# Side-chain swaps in a minibinder against a clostridial chemotaxis protein

The target was a chemotaxis protein from Clostridia.

Target sequence: MKKTTREQCEEVIAARVETLVTRWQADKTQEEKKADHKLNERMDHWMKEITKEQRDAIEDCIDDMLDGNGMCQLYLYEEGVKDGIRLMKMIRDL

Starting binder sequence: MSSSSSSSLYLAQKIAKVVKLSQIFGPRLVASVLRRRLESGKYSEEGRETIETQLEVVEEMARN

Predicted starting complex, target first:
Amino acid sequence: MKKTTREQCEEVIAARVETLVTRWQADKTQEEKKADHKLNERMDHWMKEITKEQRDAIEDCIDDMLDGNGMCQLYLYEEGVKDGIRLMKMIRDL
Amino acid sequence: MSSSSSSSLYLAQKIAKVVKLSQIFGPRLVASVLRRRLESGKYSEEGRETIETQLEVVEEMARN
């Protein structure tokens, strides 16, 4: 239960980050919130139309991007003309 | 980029990254990836807490 000075600083930073993110989301305009919701619904619809294999590959890419791996960004660029077109098309298909 | 003994020092970067990815791919898909991470069992308790915090943020985005 004893916390070092470093652990105390890290806890303060974590709490501040959570507060700032919550505030950023609360400060979104209604138009921004509506756009976020619409994107999520369009994306969910498109993910149902691609194969499970394609969906798993996209999720693996996103997982790599969470670790800061730049290889997934290159894959999305190159596959944007091929299989990734459906993913990118959601942003443009209004 | 966190090491094997990750700390909350990286928490800000971790949350900002999932927010950015959610704006690109939609928060529901990012949440699915985060849930897969939690189910994997590969992460320490500290790592799981970071992922859980990320997931809370992303799920709030998906609800709005």
């Amino acid at each position: 239960m004893k916390k070092t000075t470093r652990e105390q600083c890290e806890e303060v930073i974590a709490a501040r980050v959570e507060t700032l993110v919550t505030r950023w989301q609360a400060d979104k305009t209604q138009e921004e919130k509506k756009a976020d919701h619409k994107l999520n619904e369009r994306m969910d619809h498109w993910m149902k139309e691609i194969t499970k294999e394609q969906r798993d590959a996209i999720e693996d890419c996103i997982d790599d991007m969470l670790d800061g791996n730049g290889m997934c960004q290159l894959y999305l660029y190159e596959e944007g003309v091929k299989d990734g077109i459906r993913l990118m098309k959601m942003i443009r298909d209004l | 980029m966190s090491s094997s003994s990750s700390s909350s020092l990286y928490l800000a970067q971790k949350i900002a990254k999932v927010v950015k990815l959610s704006q690109i791919f939609g928060p529901r898909l990012v949440a699915s990836v985060l849930r897969r991470r939690l189910e994997s069992g590969k992460y320490s308790e500290e790592g799981r807490e970071t992922i859980e915090t990320q997931l809370e943020v992303v799920e709030e985005m998906a609800r709005n």

All structures and changes in binding described here were predicted by computation, and none was checked by experiment.

## M1I

Replacing the binder's first residue, a loop methionine, with isoleucine was predicted to leave binding about the same. Neither the starting design nor this variant could be placed reliably on the target, so there were no contacts to compare. The starting design remained the current lead.

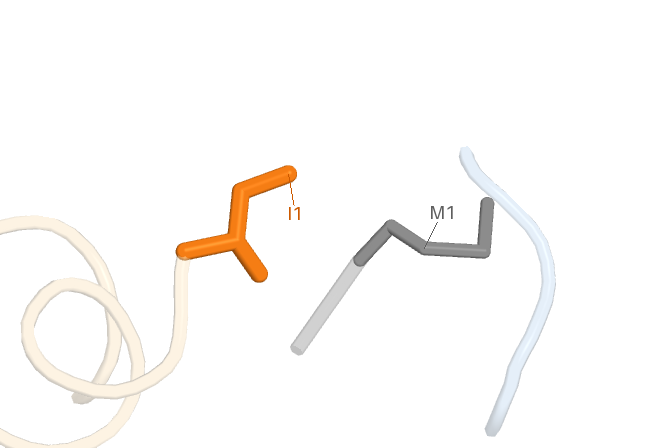
M1I, with the old binder overlaid on the new pose, the old side chain gray and the new one orange; target residues, blue in the close-ups, are too distant to appear here. Here and below, any dashes link polar atoms that lie close in one sampled model; a bond that most other predictions lack is treated as absent in the text.

## R37Y

Tyrosine in place of R37, in the binder's second helix, was predicted to be damaging. The swap exchanged a positive charge for an aromatic ring, but without a dependable pose the loss could not be traced to a contact. Arginine stayed.

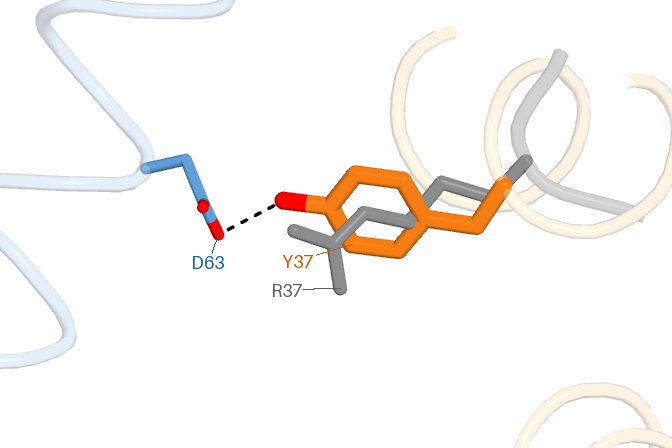
R37Y beside target D63, with the old binder overlaid on the new pose.

## L11W, P27Y and R37K

A variant combining L11W in the first helix with P27Y and R37K in the second was predicted to bind worse and was dropped. It added bulky rings while keeping the charge at position 37. Its placement was uncertain, and no single swap could be blamed.

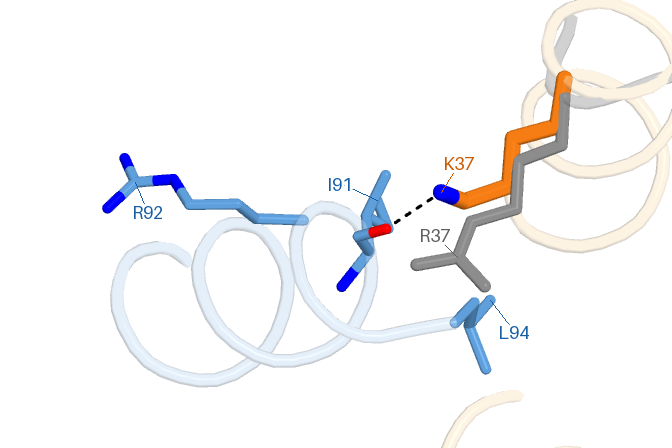
R37K with target I91, R92 and L94, the old binder superposed on the new pose.

## R28M

The predicted effect of R28M, in the second helix, was negative. Methionine kept a long, flexible side chain but gave up the charge. No trustworthy arrangement of the complex was available to explain the result, and the swap was discarded.

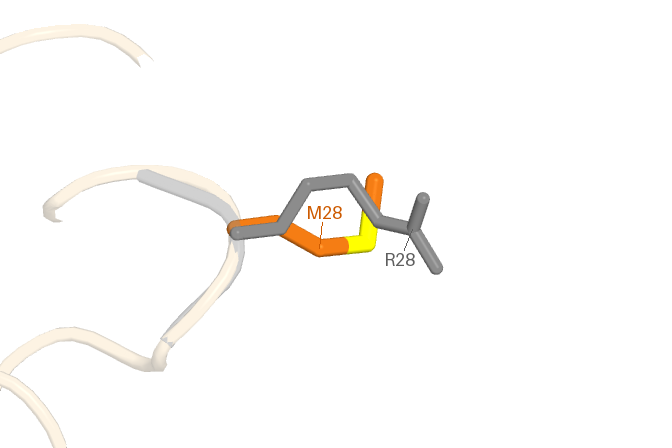
R28M, with the old binder overlaid on the new pose and no target residue near enough to draw.

## L11V, F25R and V57S

With L11V and F25R in the first helix and V57S in the third, the modelled interaction got weaker. Each swap reduced hydrophobic character, which may have mattered, although the binding geometry remained unresolved. None was kept.

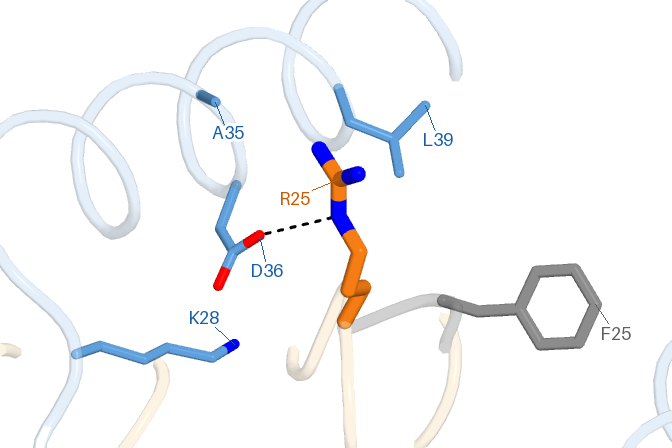
F25R with target K28, A35, D36 and L39, the old binder superposed on the new pose.

## S7E

S7E, which put a negative charge in the loop before the first helix, was predicted to be tolerated without benefit. The binder still had no well-defined position on the target, and the current lead was unchanged.

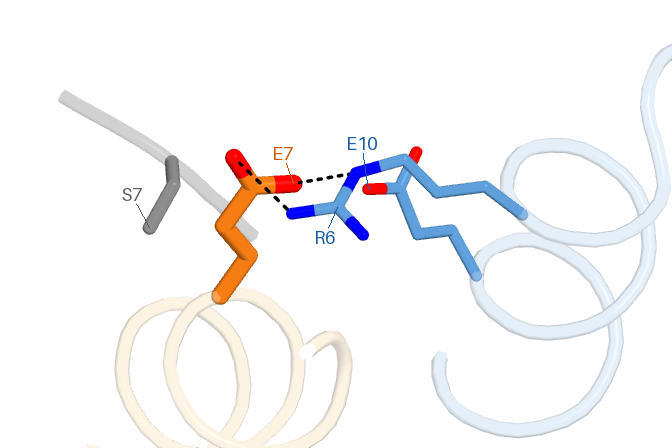
S7E near target R6 and E10, with the old binder overlaid on the new pose.

## M1F, P27M and L29F

M1F at the amino terminus, together with P27M and L29F in the second helix, was predicted to be damaging. All three introduced larger hydrophobic side chains, but no reliable contacts emerged to account for the decline. The variant was set aside.

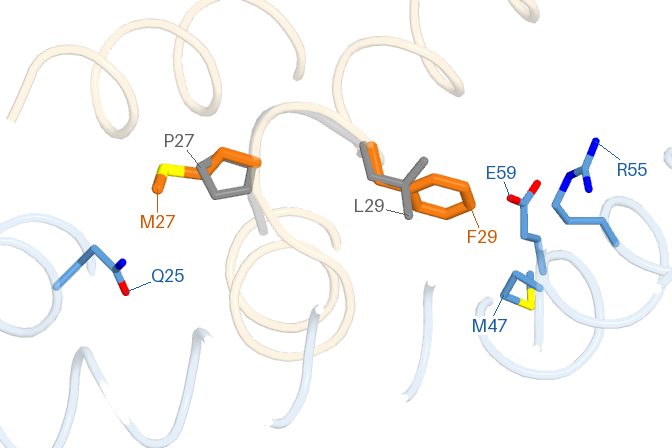
L29F and P27M with target Q25, M47, R55 and E59, the old binder superposed on the new pose.

## L21M

Exchanging L21 in the binder's first helix for methionine made essentially no difference to predicted binding. This conservative swap left the pose as uncertain as before, and the starting design continued as the current lead.

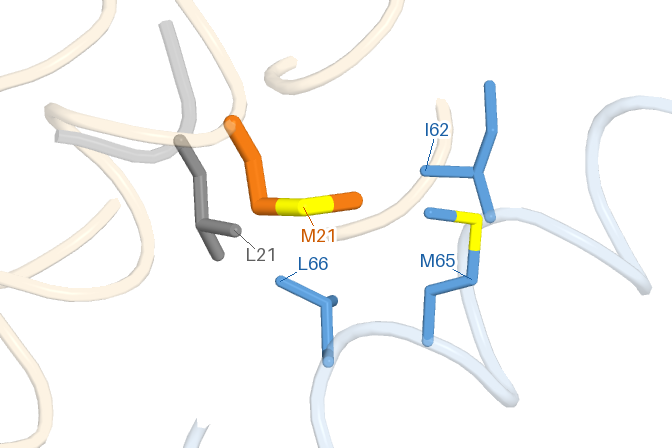
L21M with target I62, M65 and L66.

## A16L

A16L, in the first helix, was predicted to be highly advantageous. For the first time, the binder took up a well-defined position on the target. Its new leucine packed against target V17, Q73 and L74, and the backbone at that position formed a hydrogen bond to Q73.

Alanine offers only a methyl group, whereas leucine can reach across to neighbouring nonpolar side chains. It probably supplied a hydrophobic anchor on these target helices. The variant became the current lead.

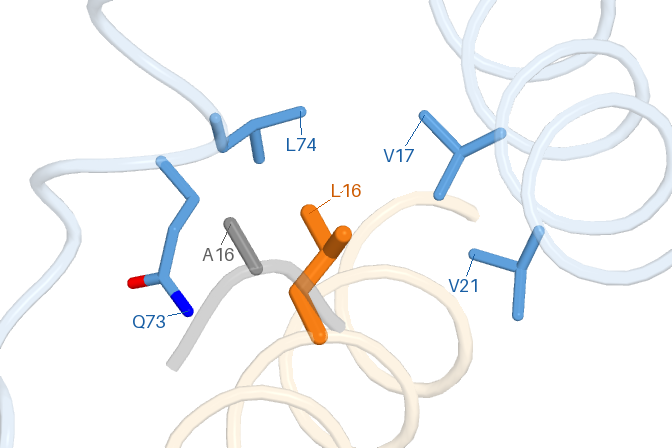
A16L among target V17, V21, Q73 and L74.

## L21H

In the A16L background, the predicted effect of L21H was neutral. Histidine lay against target M65 and L66 just as leucine had, suggesting that this first-helix site could accept a more polar side chain of similar size.

Elsewhere, binder K17 gained a hydrogen bond to the backbone of target G68, and binder V18 met target L66. Target Q73 lost its hydrogen bond with binder L16 and its packing with binder K20, while binder R28 stopped packing against target D44. These shifts may have cancelled out. Leucine was retained.

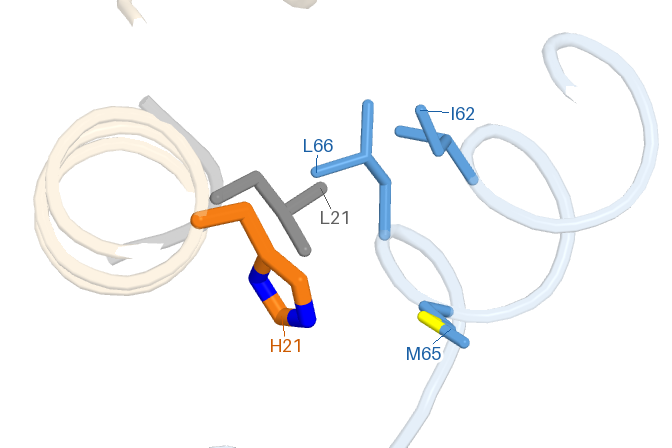
L21H with target I62, M65 and L66.

## P27A

The modelled interaction got stronger with P27A, at the start of the second helix. Proline had rested against target N40, whereas alanine made a backbone hydrogen bond to it. Proline lacks an amide hydrogen and restricts the main chain, so its removal plausibly made this polar contact easier.

Binder N64 also gained a hydrogen bond to target D36, although target Q73 lost its hydrogen bond with binder L16 and its packing with binder K20. The benefit may therefore have included a wider adjustment of the pose. P27A joined A16L in the current lead.

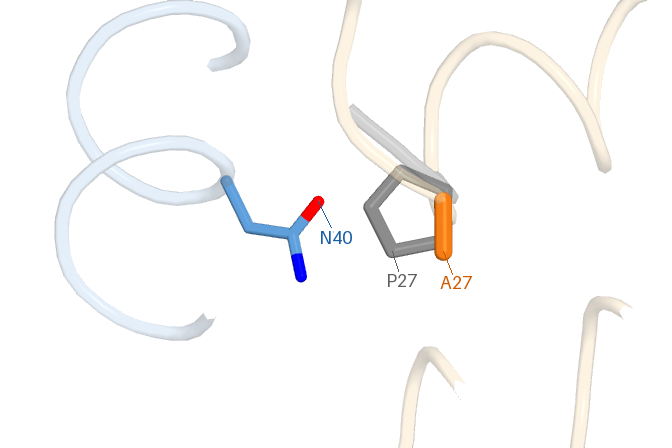
P27A beside target N40.

## V33R

The V33R variant was predicted to bind far worse. Valine, in the second helix, had packed against target E59, I62 and D63, and with arginine the binder no longer had a reliable placement. The nearby acids might seem to invite a positive charge, but the site probably needed a compact nonpolar group against I62 and lacked room for arginine. Valine stayed.

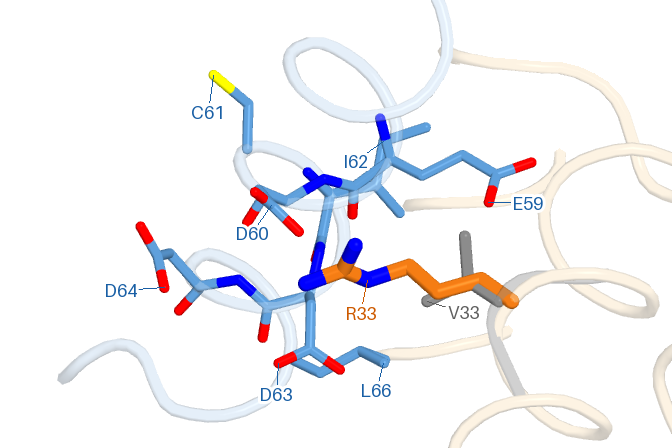
V33R overlaid on the earlier design's pose, with target residues including E59, I62, D63 and L66.

## L16F

Enlarging binder L16 to phenylalanine had a negative predicted effect. The ring kept leucine's contacts with target V17, Q73 and L74 and also reached M71, so the contacts alone did not explain the loss. Since leucine outperformed both alanine and phenylalanine, the site appeared to favor an aliphatic side chain of intermediate size. Leucine was kept.

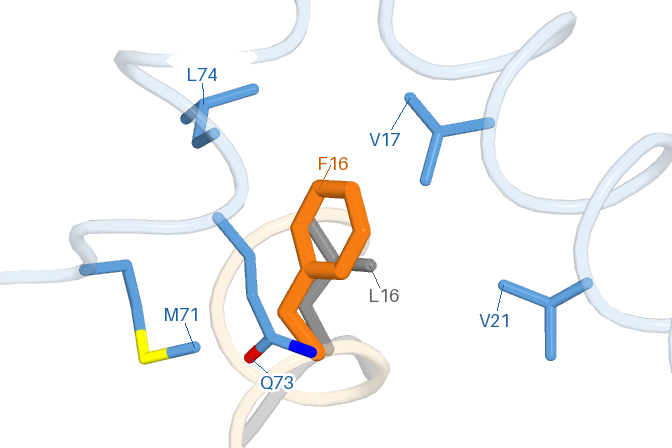
L16F among target V17, V21, M71, Q73 and L74.

## I24V

I24V, late in the first helix, was predicted to be tolerated, with no clear gain. Both side chains only grazed target L39, which probably explained why removing a carbon mattered so little. Binder R37 gained packing against target D63, while binder K17 lost its packing against target L66. The current lead stood.

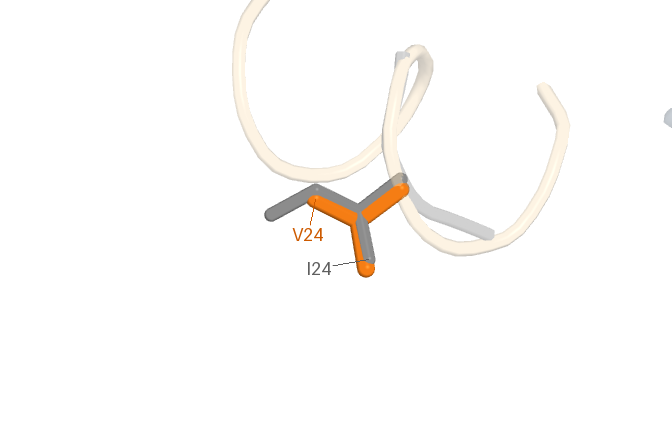
I24V, with no target residue near enough to draw.

## L29M

L29M, in the second helix, was predicted to be severely damaging. Leucine had nestled against target M47, E59 and I62, but the methionine variant could not be positioned with confidence. Both residues are hydrophobic and similar in volume, so leucine's branched shape and lower flexibility were the likely advantages. The swap was rejected.

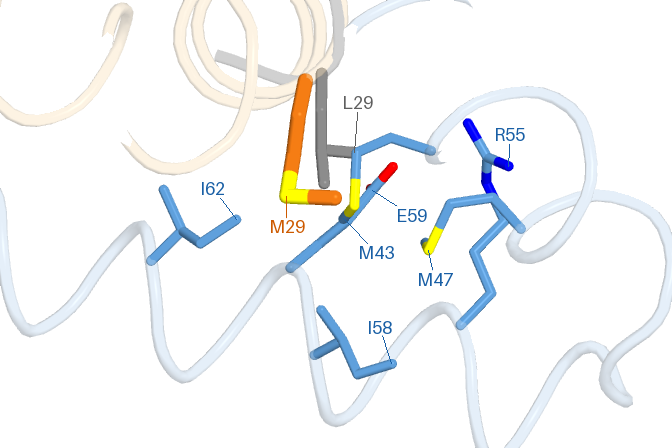
L29M overlaid on the earlier design's pose, with target M43, M47, R55, I58, E59 and I62.

## R28I

With R28I, the modelled interaction became much weaker. This second-helix arginine had formed salt bridges with target E41 and D44, and had engaged target N40 through packing and a backbone hydrogen bond. The isoleucine variant had no dependable pose.

A short, uncharged side chain cannot make those ion pairs, and their loss was a likely cause. The earlier R28M result also favored arginine, though it came without a reliable structure. Arginine was retained.

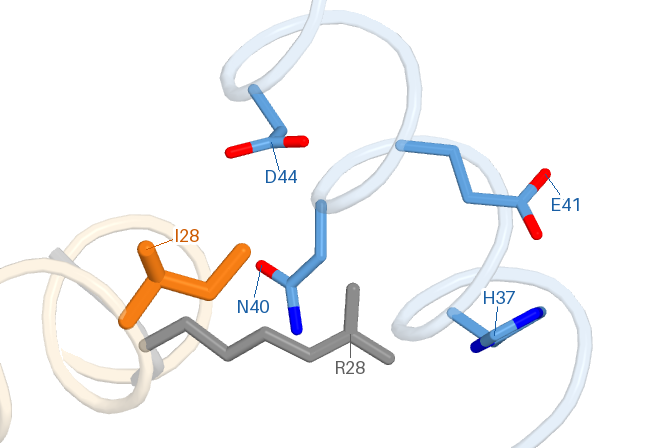
R28I with target H37, N40, E41 and D44.

## K17R, V57F and E60D

The combination of K17R in the first helix with V57F and E60D in the third was predicted to bind better. Binder R17 preserved lysine's hydrogen bond to the backbone of target M65, but packed against target G68 instead of L66 and M71. Binder F57 lay against target V21, which valine had only brushed. At binder position 60, packing against target Q25 gave way to a backbone hydrogen bond with it, and binder R37 gained packing against target D63.

Fuller coverage of the nonpolar target V21 was a plausible contribution, but no variant separated the swaps. All three were carried into the current lead.

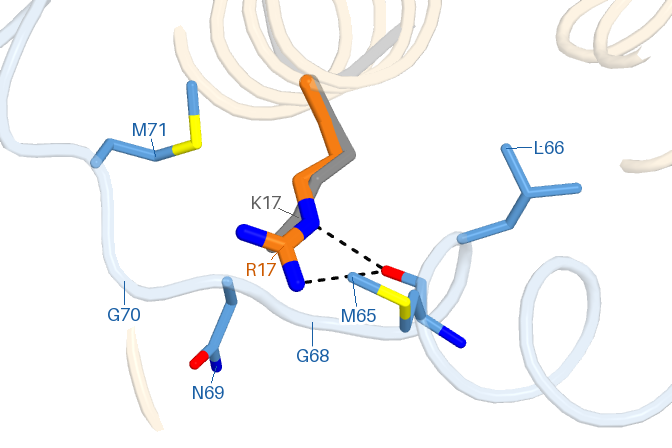
K17R with target M65, L66, G68, N69, G70 and M71.

## L11I, V19I and G26D

L11I and V19I in the first helix, with G26D in the following loop, had a strongly negative predicted effect, and the pose became uncertain. Beforehand, binder V19 had packed against target W24, binder L11 had skimmed target E18, and binder G26 had lightly touched target L39 and N40.

Isoleucine might have crowded the tryptophan, or aspartate might have strained a turn suited to glycine. The contacts could not distinguish these possibilities, and the variant was dropped.

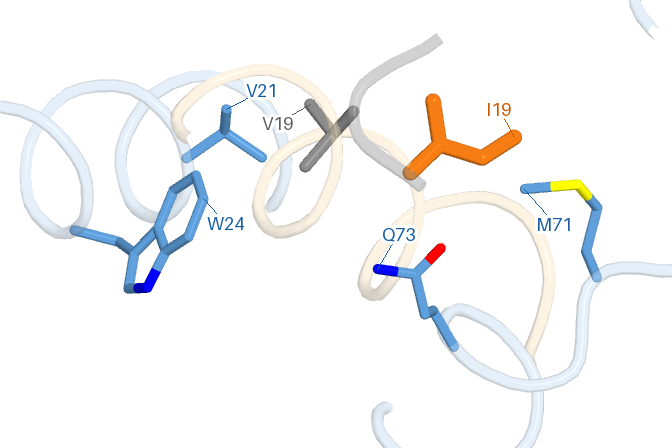
V19I overlaid on the earlier design's pose, with target V21, W24, M71 and Q73.

## The final design

The best design carried A16L, K17R, P27A, V57F and E60D. It was predicted to bind far better than the starting design, through a confidently modelled interface.

Final binder sequence: MSSSSSSSLYLAQKILRVVKLSQIFGARLVASVLRRRLESGKYSEEGRETIETQLEFVEDMARN

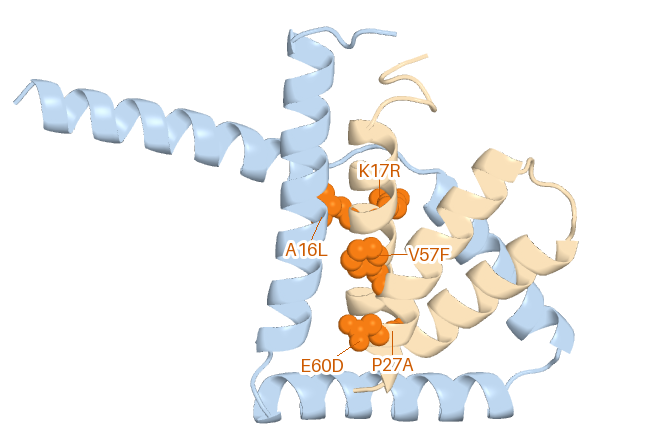
The final complex, with the target pale blue, the binder pale orange and side chains that differ from the start as orange spheres.

## What this target wanted from a binder

The predictions favored closely fitted hydrophobic side chains against the target's helices. The clearest case was leucine at binder position 16, which in the final model met target V17, M71, Q73 and L74. Branched L29 and compact V33 in the binder covered the area around target I62. Binder V19 against target W24 and binder F57 against target V21 extended the nonpolar surface, though neither position was tested alone.

The favored polar contacts included arginine at binder position 28, paired with target E41 and D44, and alanine at 27, whose backbone bonded to target N40. In the final model, binder R36 also formed salt bridges with target E59 and D60, as did binder R37 with target D63 and D67.

Binder positions 21 and 24 tolerated the swaps tried. The predictions argued against alanine or phenylalanine at 16, methionine at 29, removing arginine from 28 or 37, and introducing it at 33, where nearby acids did not make up for replacing a small nonpolar side chain.